Engineer: How does a binder grip a surface where hydrophobic side chains and loop backbone lie among many charges? That is the problem at this site on bacterial 6-carboxy-5,6,7,8-tetrahydropterin synthase.

The target sequence: MKVTKQIEWDMGHRVTNHHSKCQNIHGHRYRAEICMEGKLVDIEGISEEGMVIDFGDIKKIAMEHVHDVLDHGFMVWRKDKEVMKFFEDNPKQKHIIVDFVPTSENIAAWIFKELDGRFIDKFKTDLRLCWVKLWETPTSVAICTREDLEK

The starting design, a 91-residue helical minibinder: NRRRREFKRYERDLVDLFKKILKQKVPERTDLMAFIKLFQFMVNKFKAKDVLKLYNRALKPRKGEAADEFADILENLEKYVKRKVAEEEAQ

Folding the sequences together gives this model.
């Protein structure tokens, strides 16, 4: 059985070498959908009966490790010398330094990796992260699955 | 032997999680869910009677030792595994 929870945040970025508007410093209202898969709890008489996982628990983990880290920040590629210099000169401006070009595809993979370790360490068996879907606009989505990262 | 080694690994994880939750004045919800899912997984993967023996040996808190919510969960897990044992014996 699969269940999903969505979170949203505002974040700035650029794709440094892109031959388009994405080369400019800009921002999006990002939306991430987190899909968990597992068996239903079929133990009678407990609050967890009929759940894969509580939606509130998915939200709590996603808010702490993704939303609160990224929201109102700028994701900067370490090799982007111009933007790195800006944050070196203005360190109190919220930014997140990453080792990849911050495309929607790479951000989706980053989110998957950040969340997957949290769920694996906690649940060990019958619950897994299936995908992260990331909308950078209402109509543009990048999808990261476990299979994409195991290659 | 492979199945017995797998059982002992999951048993260690379940007992460790049981002890962790016992130390929590207010049990963490994610720890409770993890415990429930691991217990259910073991009952469905192994012989339910072996999980019931584990429960009786290692997963019964002393009076007042467990927070009320965890104690209630444990009572319902016991009912669950006993029902599964009865179903296995009827087959």
């Amino acid at each position: 059985m699969k269940v999903t929870k969505q979170i949203e945040w505002d974040m700035g970025h650029r794709v440094t070498n892109h031959h388009s508007k994405c080369q400019n410093i800009h921002g999006h209202r990002y939306r991430a959908e987190i899909c968990m898969e597992g068996k239903l709890v079929d133990i009678e008489g407990i609050s967890e009966e009929g759940m894969v996982i509580d939606f509130g628990d998915i939200k709590k983990i996603a808010m702490e490790h993704v939303h609160d880290v990224l929201d109102h920040g700028f994701m900067v590629w370490r090799k982007d010398k111009e933007v790195m210099k800006f944050f070196e000169d203005n360190p109190k401006q919220k930014h997140i330094i990453v080792d990849f070009v911050p495309t929607s595809e790479n951000i989706a993979a980053w989110i998957f990796k950040e969340l997957d370790g949290r769920f694996i360490d906690k649940f060990k068996t019958d619950l897994r992260l299936c995908w992260v879907k990331l909308w950078e606009t209402p109509t543009s989505v990048a999808i990261c699955t476990r299979e994409d990262l195991e290659k | 032997n492979r199945r017995r080694r797998e059982f002992k690994r999951y048993e260690r994880d379940l007992v460790d999680l049981f002890k962790k939750i016992l130390k929590q004045k207010v049990p963490e919800r994610t720890d409770l869910m993890a415990f429930i899912k691991l217990f259910q997984f073991m009952v469905n993967k192994f012989k339910a009677k072996d999980v019931l023996k584990l429960y009786n040996r290692a997963l019964k808190p002393r009076k007042g030792e467990a927070a009320d919510e965890f104690a209630d969960i444990l009572e319902n897990l016991e009912k669950y595994v006993k029902r599964k044992v009865a179903e296995e014996e009827a087959q």

Analyst: Every structure and binding effect here is predicted, and none is measured. Each variant is built on and compared with the reference, the best design so far.

Engineer: Binder Lys20, in helix 1, sits near the like charge of target Lys122. Does K20H strengthen binding?

Analyst: No, predicted binding stays about the same. His20 makes no lasting contact, and the repulsion it removes probably costs little.

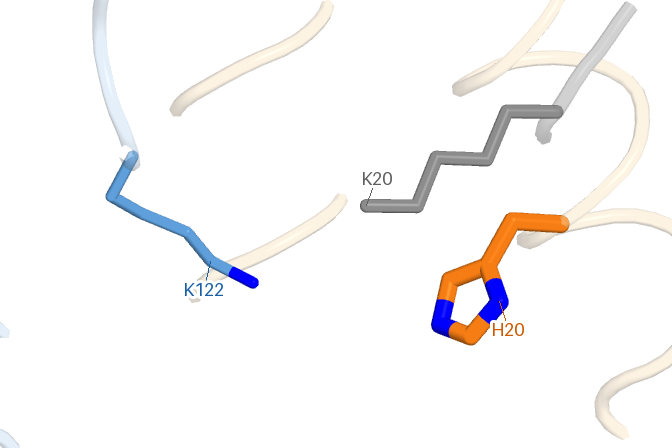
K20H beside target Lys122, with the old side chain gray, the new one orange and target residues blue. These views use one predicted model apiece and draw its polar contacts as dashes; the description keeps to bonds found in a majority of the models.

Engineer: Binder Phe41, in helix 2, rests against target Thr125. Is F41K a stronger binder, a weaker one, or no change?

Analyst: A weaker binder, as modelled. Lys41 only grazes target Thr125 and Asp126, suggesting that the ring's packing matters.

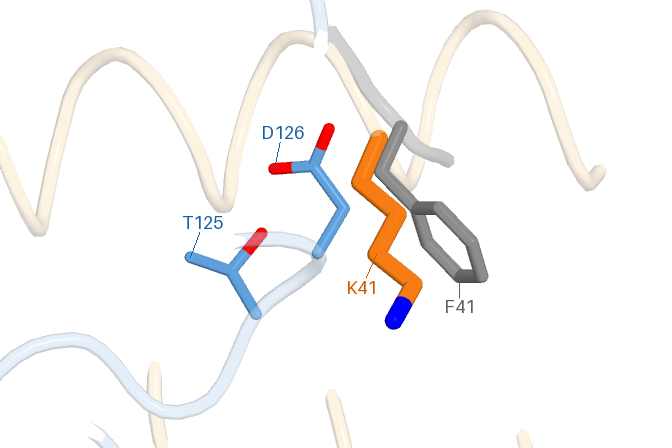
F41K with target Thr125 and Asp126.

Engineer: Binder Asp13, in helix 1, lies against target Lys124. Would D13Y hurt binding?

Analyst: No, it is predicted to help, and becomes the reference. Tyr13 meets the same lysine, perhaps offering its aliphatic stem a broader surface. Binder Glu28 also pairs with target Lys60, and binder Thr30 hydrogen-bonds to target Asp57.

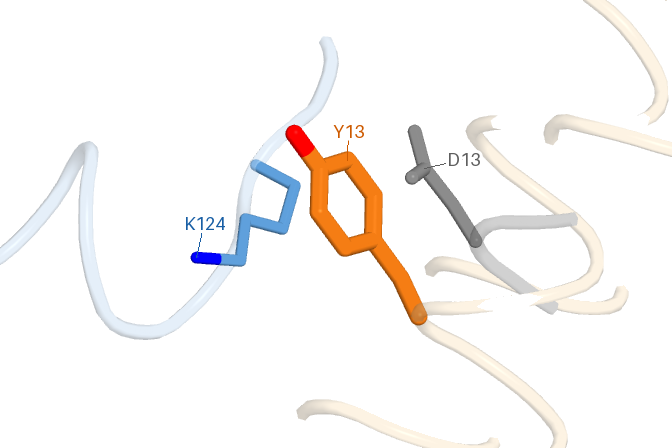
D13Y with target Lys124.

Engineer: Binder Ile36, in helix 2, nestles among target Val41, Ile46 and Glu48. What's the likely effect of I36D?

Analyst: A large predicted loss, with no reliable placement of the binder. A carboxylate probably suits neither the hydrophobic neighbours nor the glutamate.

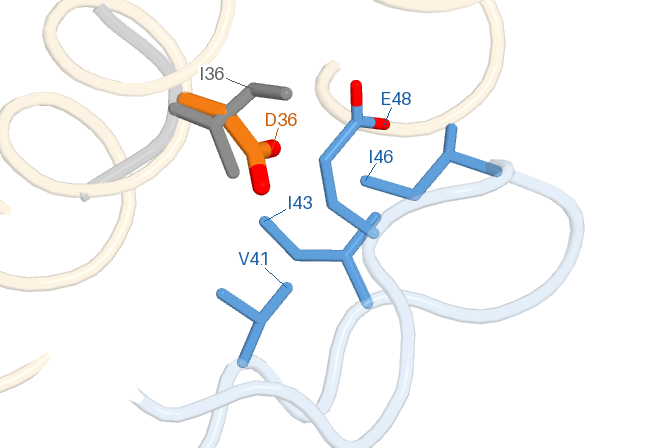
I36D laid onto the reference pose, with target Val41, Ile43, Ile46 and Glu48.

Engineer: Binder Met33, in helix 2, touches target Glu48, Met51, Ile53, Asp54 and Phe123, while binder Lys20 remains near target Lys122. Does K20E+M33A enhance affinity?

Analyst: No, computed affinity is comparable. Glu20 has no stable partner, and Ala33 keeps only target Phe123. New contacts from binder Thr30 may compensate.

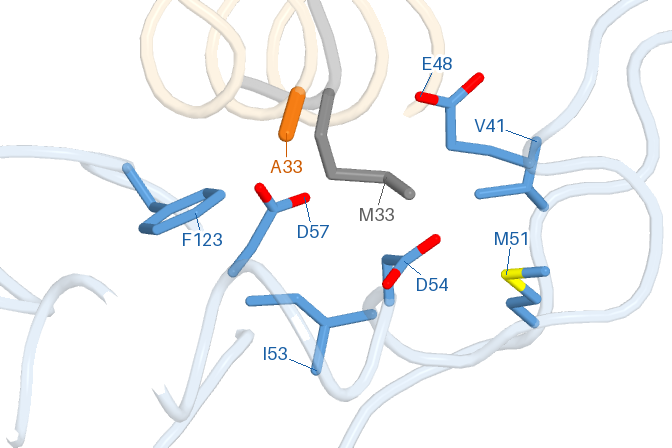
M33A with target Glu48, Met51, Ile53 and Phe123.

Engineer: In helix 2, binder Arg29 pairs with target Glu48. Binder Lys37 hydrogen-bonds to the target backbone at Lys39 and Val52 and touches Leu127. Does R29N+K37W improve binding, or is it a liability?

Analyst: It's a predicted liability. Asn29 loses the salt bridge, and Trp37 spreads over more surface but drops the bond to target Lys39. Packing apparently fails to repay the polar losses.

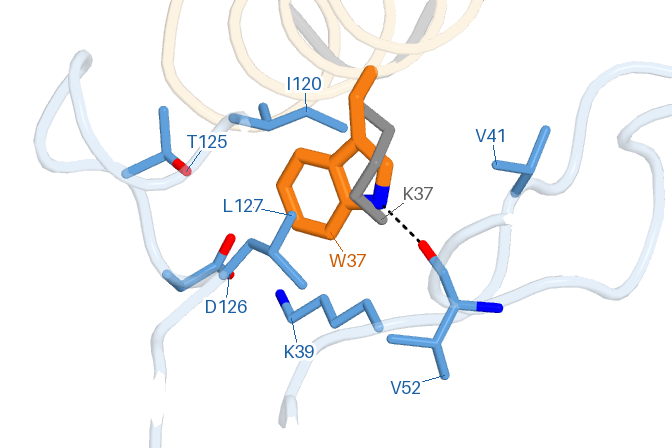
K37W with target Lys39, Val52, Ile120 and Leu127.

Engineer: Binder Met33 covers the patch around target Met51, and binder Phe41 meets target Thr125. Does M33S+F41D strengthen binding?

Analyst: No, predicted binding gets far weaker. Ser33 and Asp41 hydrogen-bond to target Asp57 and Thr125 respectively, but hydrophobic contact shrinks and the new acid approaches target Asp126. Both costs may contribute.

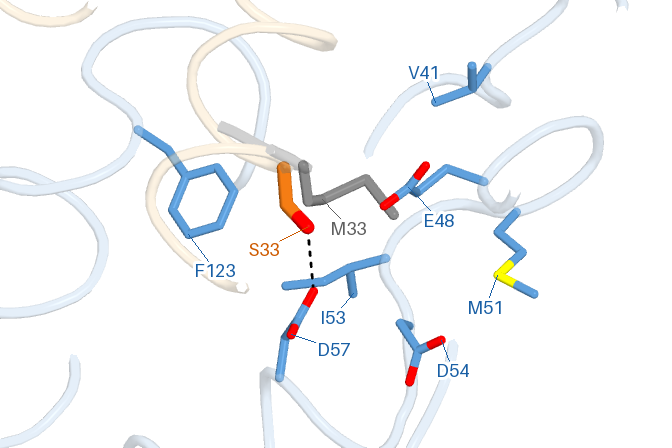
M33S with target Met51, Ile53, Asp57 and Phe123.

Engineer: Binder Asp31, in helix 2, forms a salt bridge with target Lys122, and binder Lys37 holds the target backbone. Is D31N+K37Q stronger, weaker or unchanged?

Analyst: Weaker, by prediction. Asn31 hydrogen-bonds to that lysine, while Gln37 keeps the bond to target Val52 but loses Lys39. Neutral amides seem poor substitutes, though either replacement could be responsible.

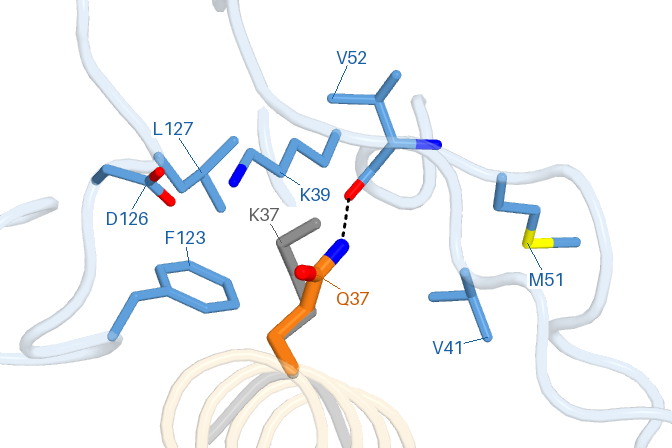
K37Q with target Lys39, Val41 and Val52.

Engineer: Binder Leu38, in helix 2, and Lys84, in helix 4, just brush target Thr125 and Asp42 respectively. Would L38Y+K84N hurt?

Analyst: Yes, it's predicted to hurt. Tyr38 lies against target Lys124 and Thr125, and Asn84 has no regular partner. These contacts don't explain the loss.

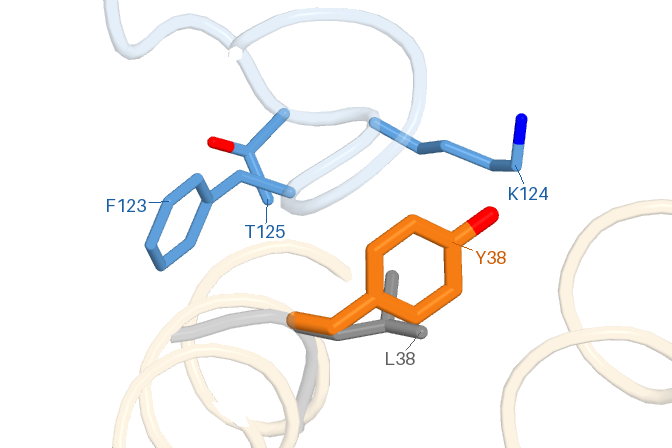
L38Y with target Phe123, Lys124 and Thr125.

Engineer: Binder Thr30, early in helix 2, hydrogen-bonds to target Asp57 and touches target Lys122 and Phe123. What's the likely effect of T30N?

Analyst: A loss in binding is expected. Asn30 retains only the lysine contact, and binder Glu28 loses its salt bridge. Threonine's compact hydroxyl probably fits the aspartate better.

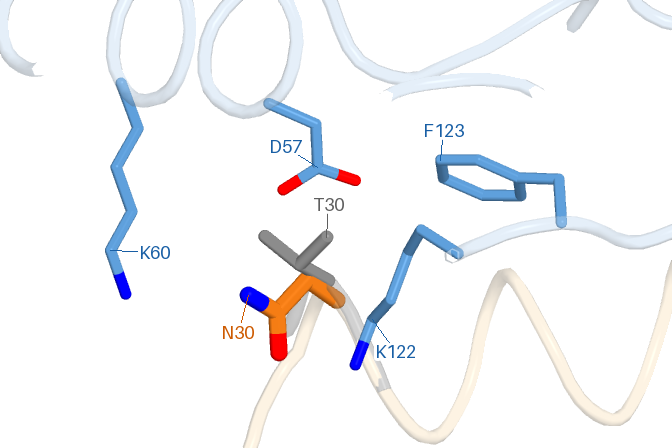
T30N with target Asp57, Lys60, Lys122 and Phe123.

Engineer: Binder Glu28, in a loop, pairs with target Lys60, and binder Ile73, in helix 4, skims target Ile46 and Glu48. Does E28D+I73M enhance affinity?

Analyst: No, modelled affinity is comparable. Asp28 keeps the salt bridge and Met73 stays peripheral, which may be why.

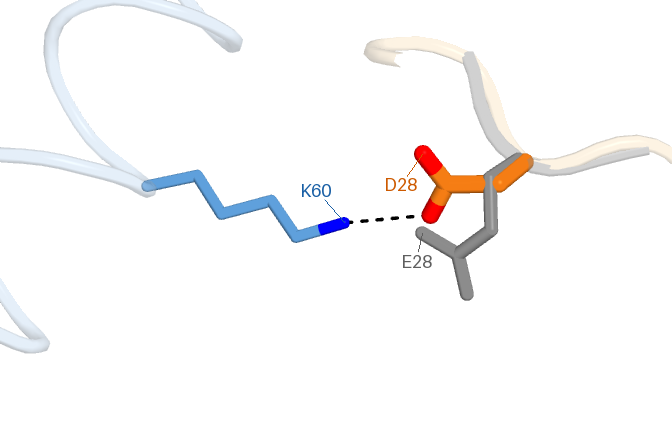
E28D with target Lys60.

Engineer: Binder Gln40, in helix 2, hydrogen-bonds to the target backbone at Leu40 and Asp42 and touches Val41. Binder Asp31 pairs with target Lys122. Is D31Y+Q40Y an improvement or a liability?

Analyst: A severe predicted liability, leaving the binding arrangement uncertain. Bulky rings plausibly disrupt one or both polar anchors.

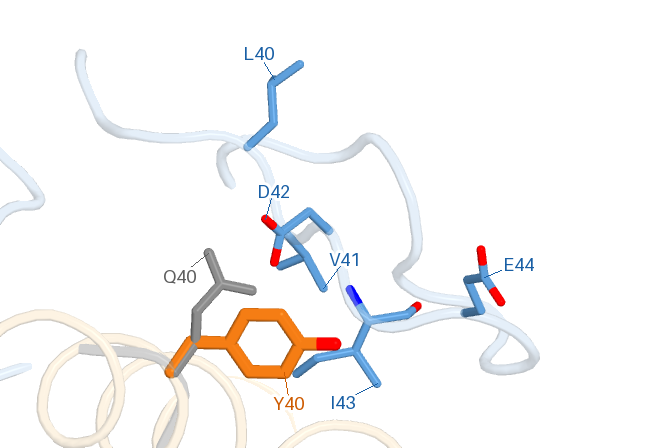
Q40Y laid onto the reference pose, with target Leu40, Val41 and Asp42.

Engineer: Binder Tyr10, in helix 1, and Ala58, in helix 3, have no consistent target contact. Does Y10R+A58Y strengthen binding?

Analyst: Yes, predicted binding strengthens, and this becomes the reference. Arg10 hydrogen-bonds to the backbone of target Lys124, and binder Tyr13 to that of target Lys122. Tyr58 stays unengaged. Those bonds may explain the gain, but neither replacement is isolated.

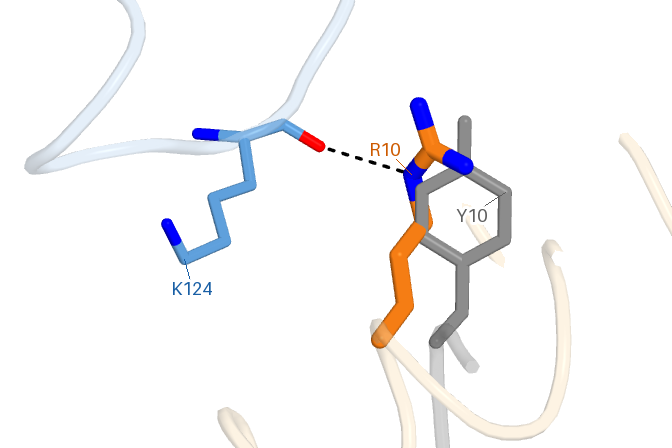
Y10R with target Lys124.

Engineer: In helix 4, binder Asp72 lacks a regular partner, and binder Leu77 leans on target Ile43. Where does D72N+L77A fall: stronger, weaker or unchanged?

Analyst: Stronger, as computed, so both replacements join the reference. Asn72 hydrogen-bonds to the backbone of target Gly45, Ala77 hardly reaches target Ile43, and binder Asn76 gains contact with target Glu44. The helix may settle better against this loop.

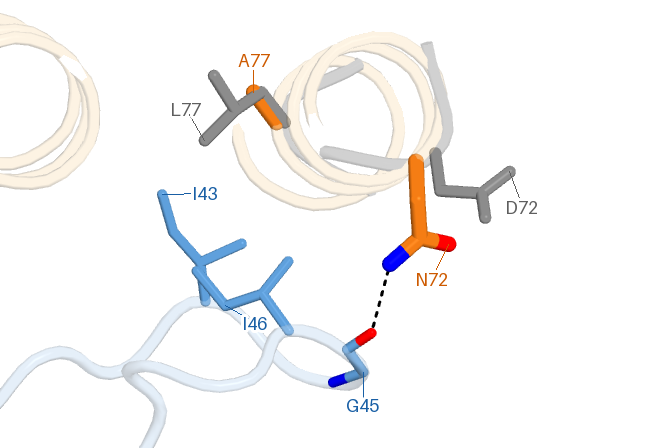
D72N+L77A with target Ile43, Gly45 and Ile46.

Engineer: Binder Arg10 holds the backbone of target Lys124, and binder Ala77 grazes target Ile43. Would R10H+A77L hurt?

Analyst: Yes, it's predicted to hurt. Leu77 regains its packing, but His10 and binder Tyr13 both lack the earlier backbone bonds. Their loss is a plausible cause, though the leucine could contribute.

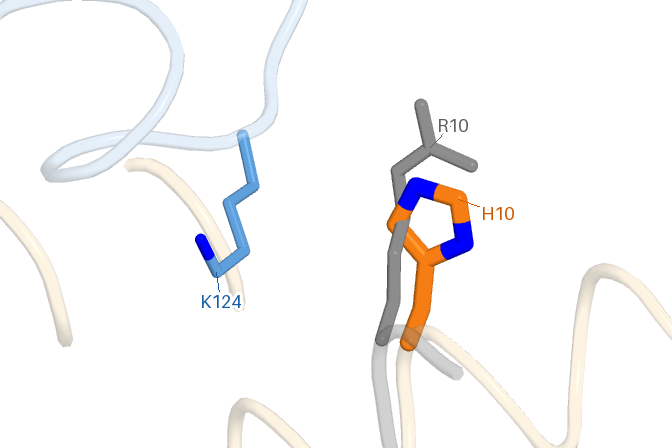
R10H with target Lys124.

Engineer: Binder Met33 spans the patch from target Glu48 to Phe123, and binder Leu38 now contacts target Lys124 and Thr125. What's the likely effect of M33F+L38P?

Analyst: A large loss in predicted binding. Phe33 misses target Phe123, and Pro38 misses target Lys124. Proline may also distort helix 2, although the two effects aren't separated.

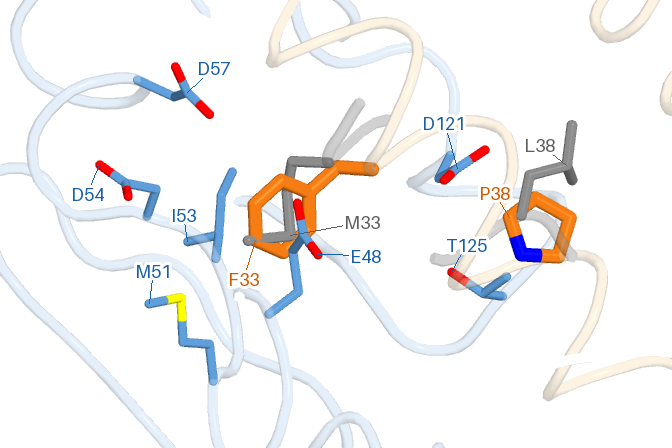
M33F+L38P with target Glu48, Met51, Ile53, Asp54 and Thr125.

Engineer: Which design ranks best overall?

Analyst: The one carrying Y10R+D13Y+A58Y+D72N+L77A. It is predicted to bind far better than the start, with a confidently modelled interface.

Its sequence: NRRRREFKRRERYLVDLFKKILKQKVPERTDLMAFIKLFQFMVNKFKAKDVLKLYNRYLKPRKGEAADEFANILENAEKYVKRKVAEEEAQ

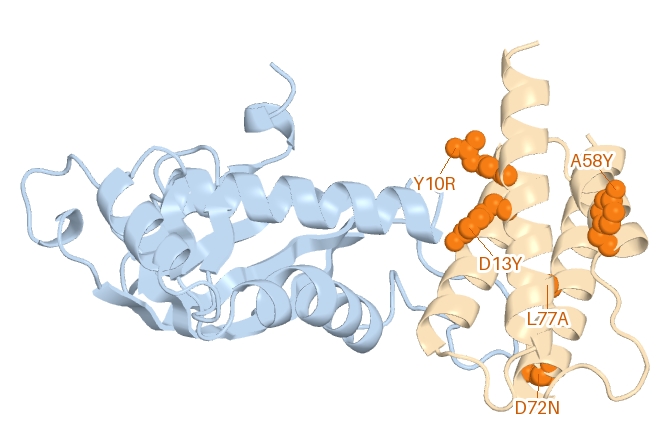
The final complex, with the target pale blue, the binder pale orange and side chains that differ from the start as orange spheres.

Engineer: So what does this target want from a binder?

Analyst: The predictions favor a helix 2 that combines hydrophobic packing with well-placed polar groups. Single replacements support binder Ile36 against target Val41 and Ile46, binder Phe41 against target Thr125, and the hydroxyl of binder Thr30 at target Asp57. Paired replacements suggest, less directly, keeping binder Asp31 for its salt bridge and binder Lys37 and Gln40 for their bonds to loop backbone.

On the binder's flanking helices, they favor tyrosine at 13 and backbone hydrogen-bond donors, Arg10 and Asn72, whose gains come together with Tyr58 and Ala77 respectively. Binder positions 20, 28 and 73 appear tolerant of the replacements tried, and 33 accepts alanine alongside K20E.

They disfavor an acid at 36, a charge at 41 and, with less certain attribution, bulky rings at the polar anchors or proline within helix 2. Added contact alone is no assurance of better predicted binding.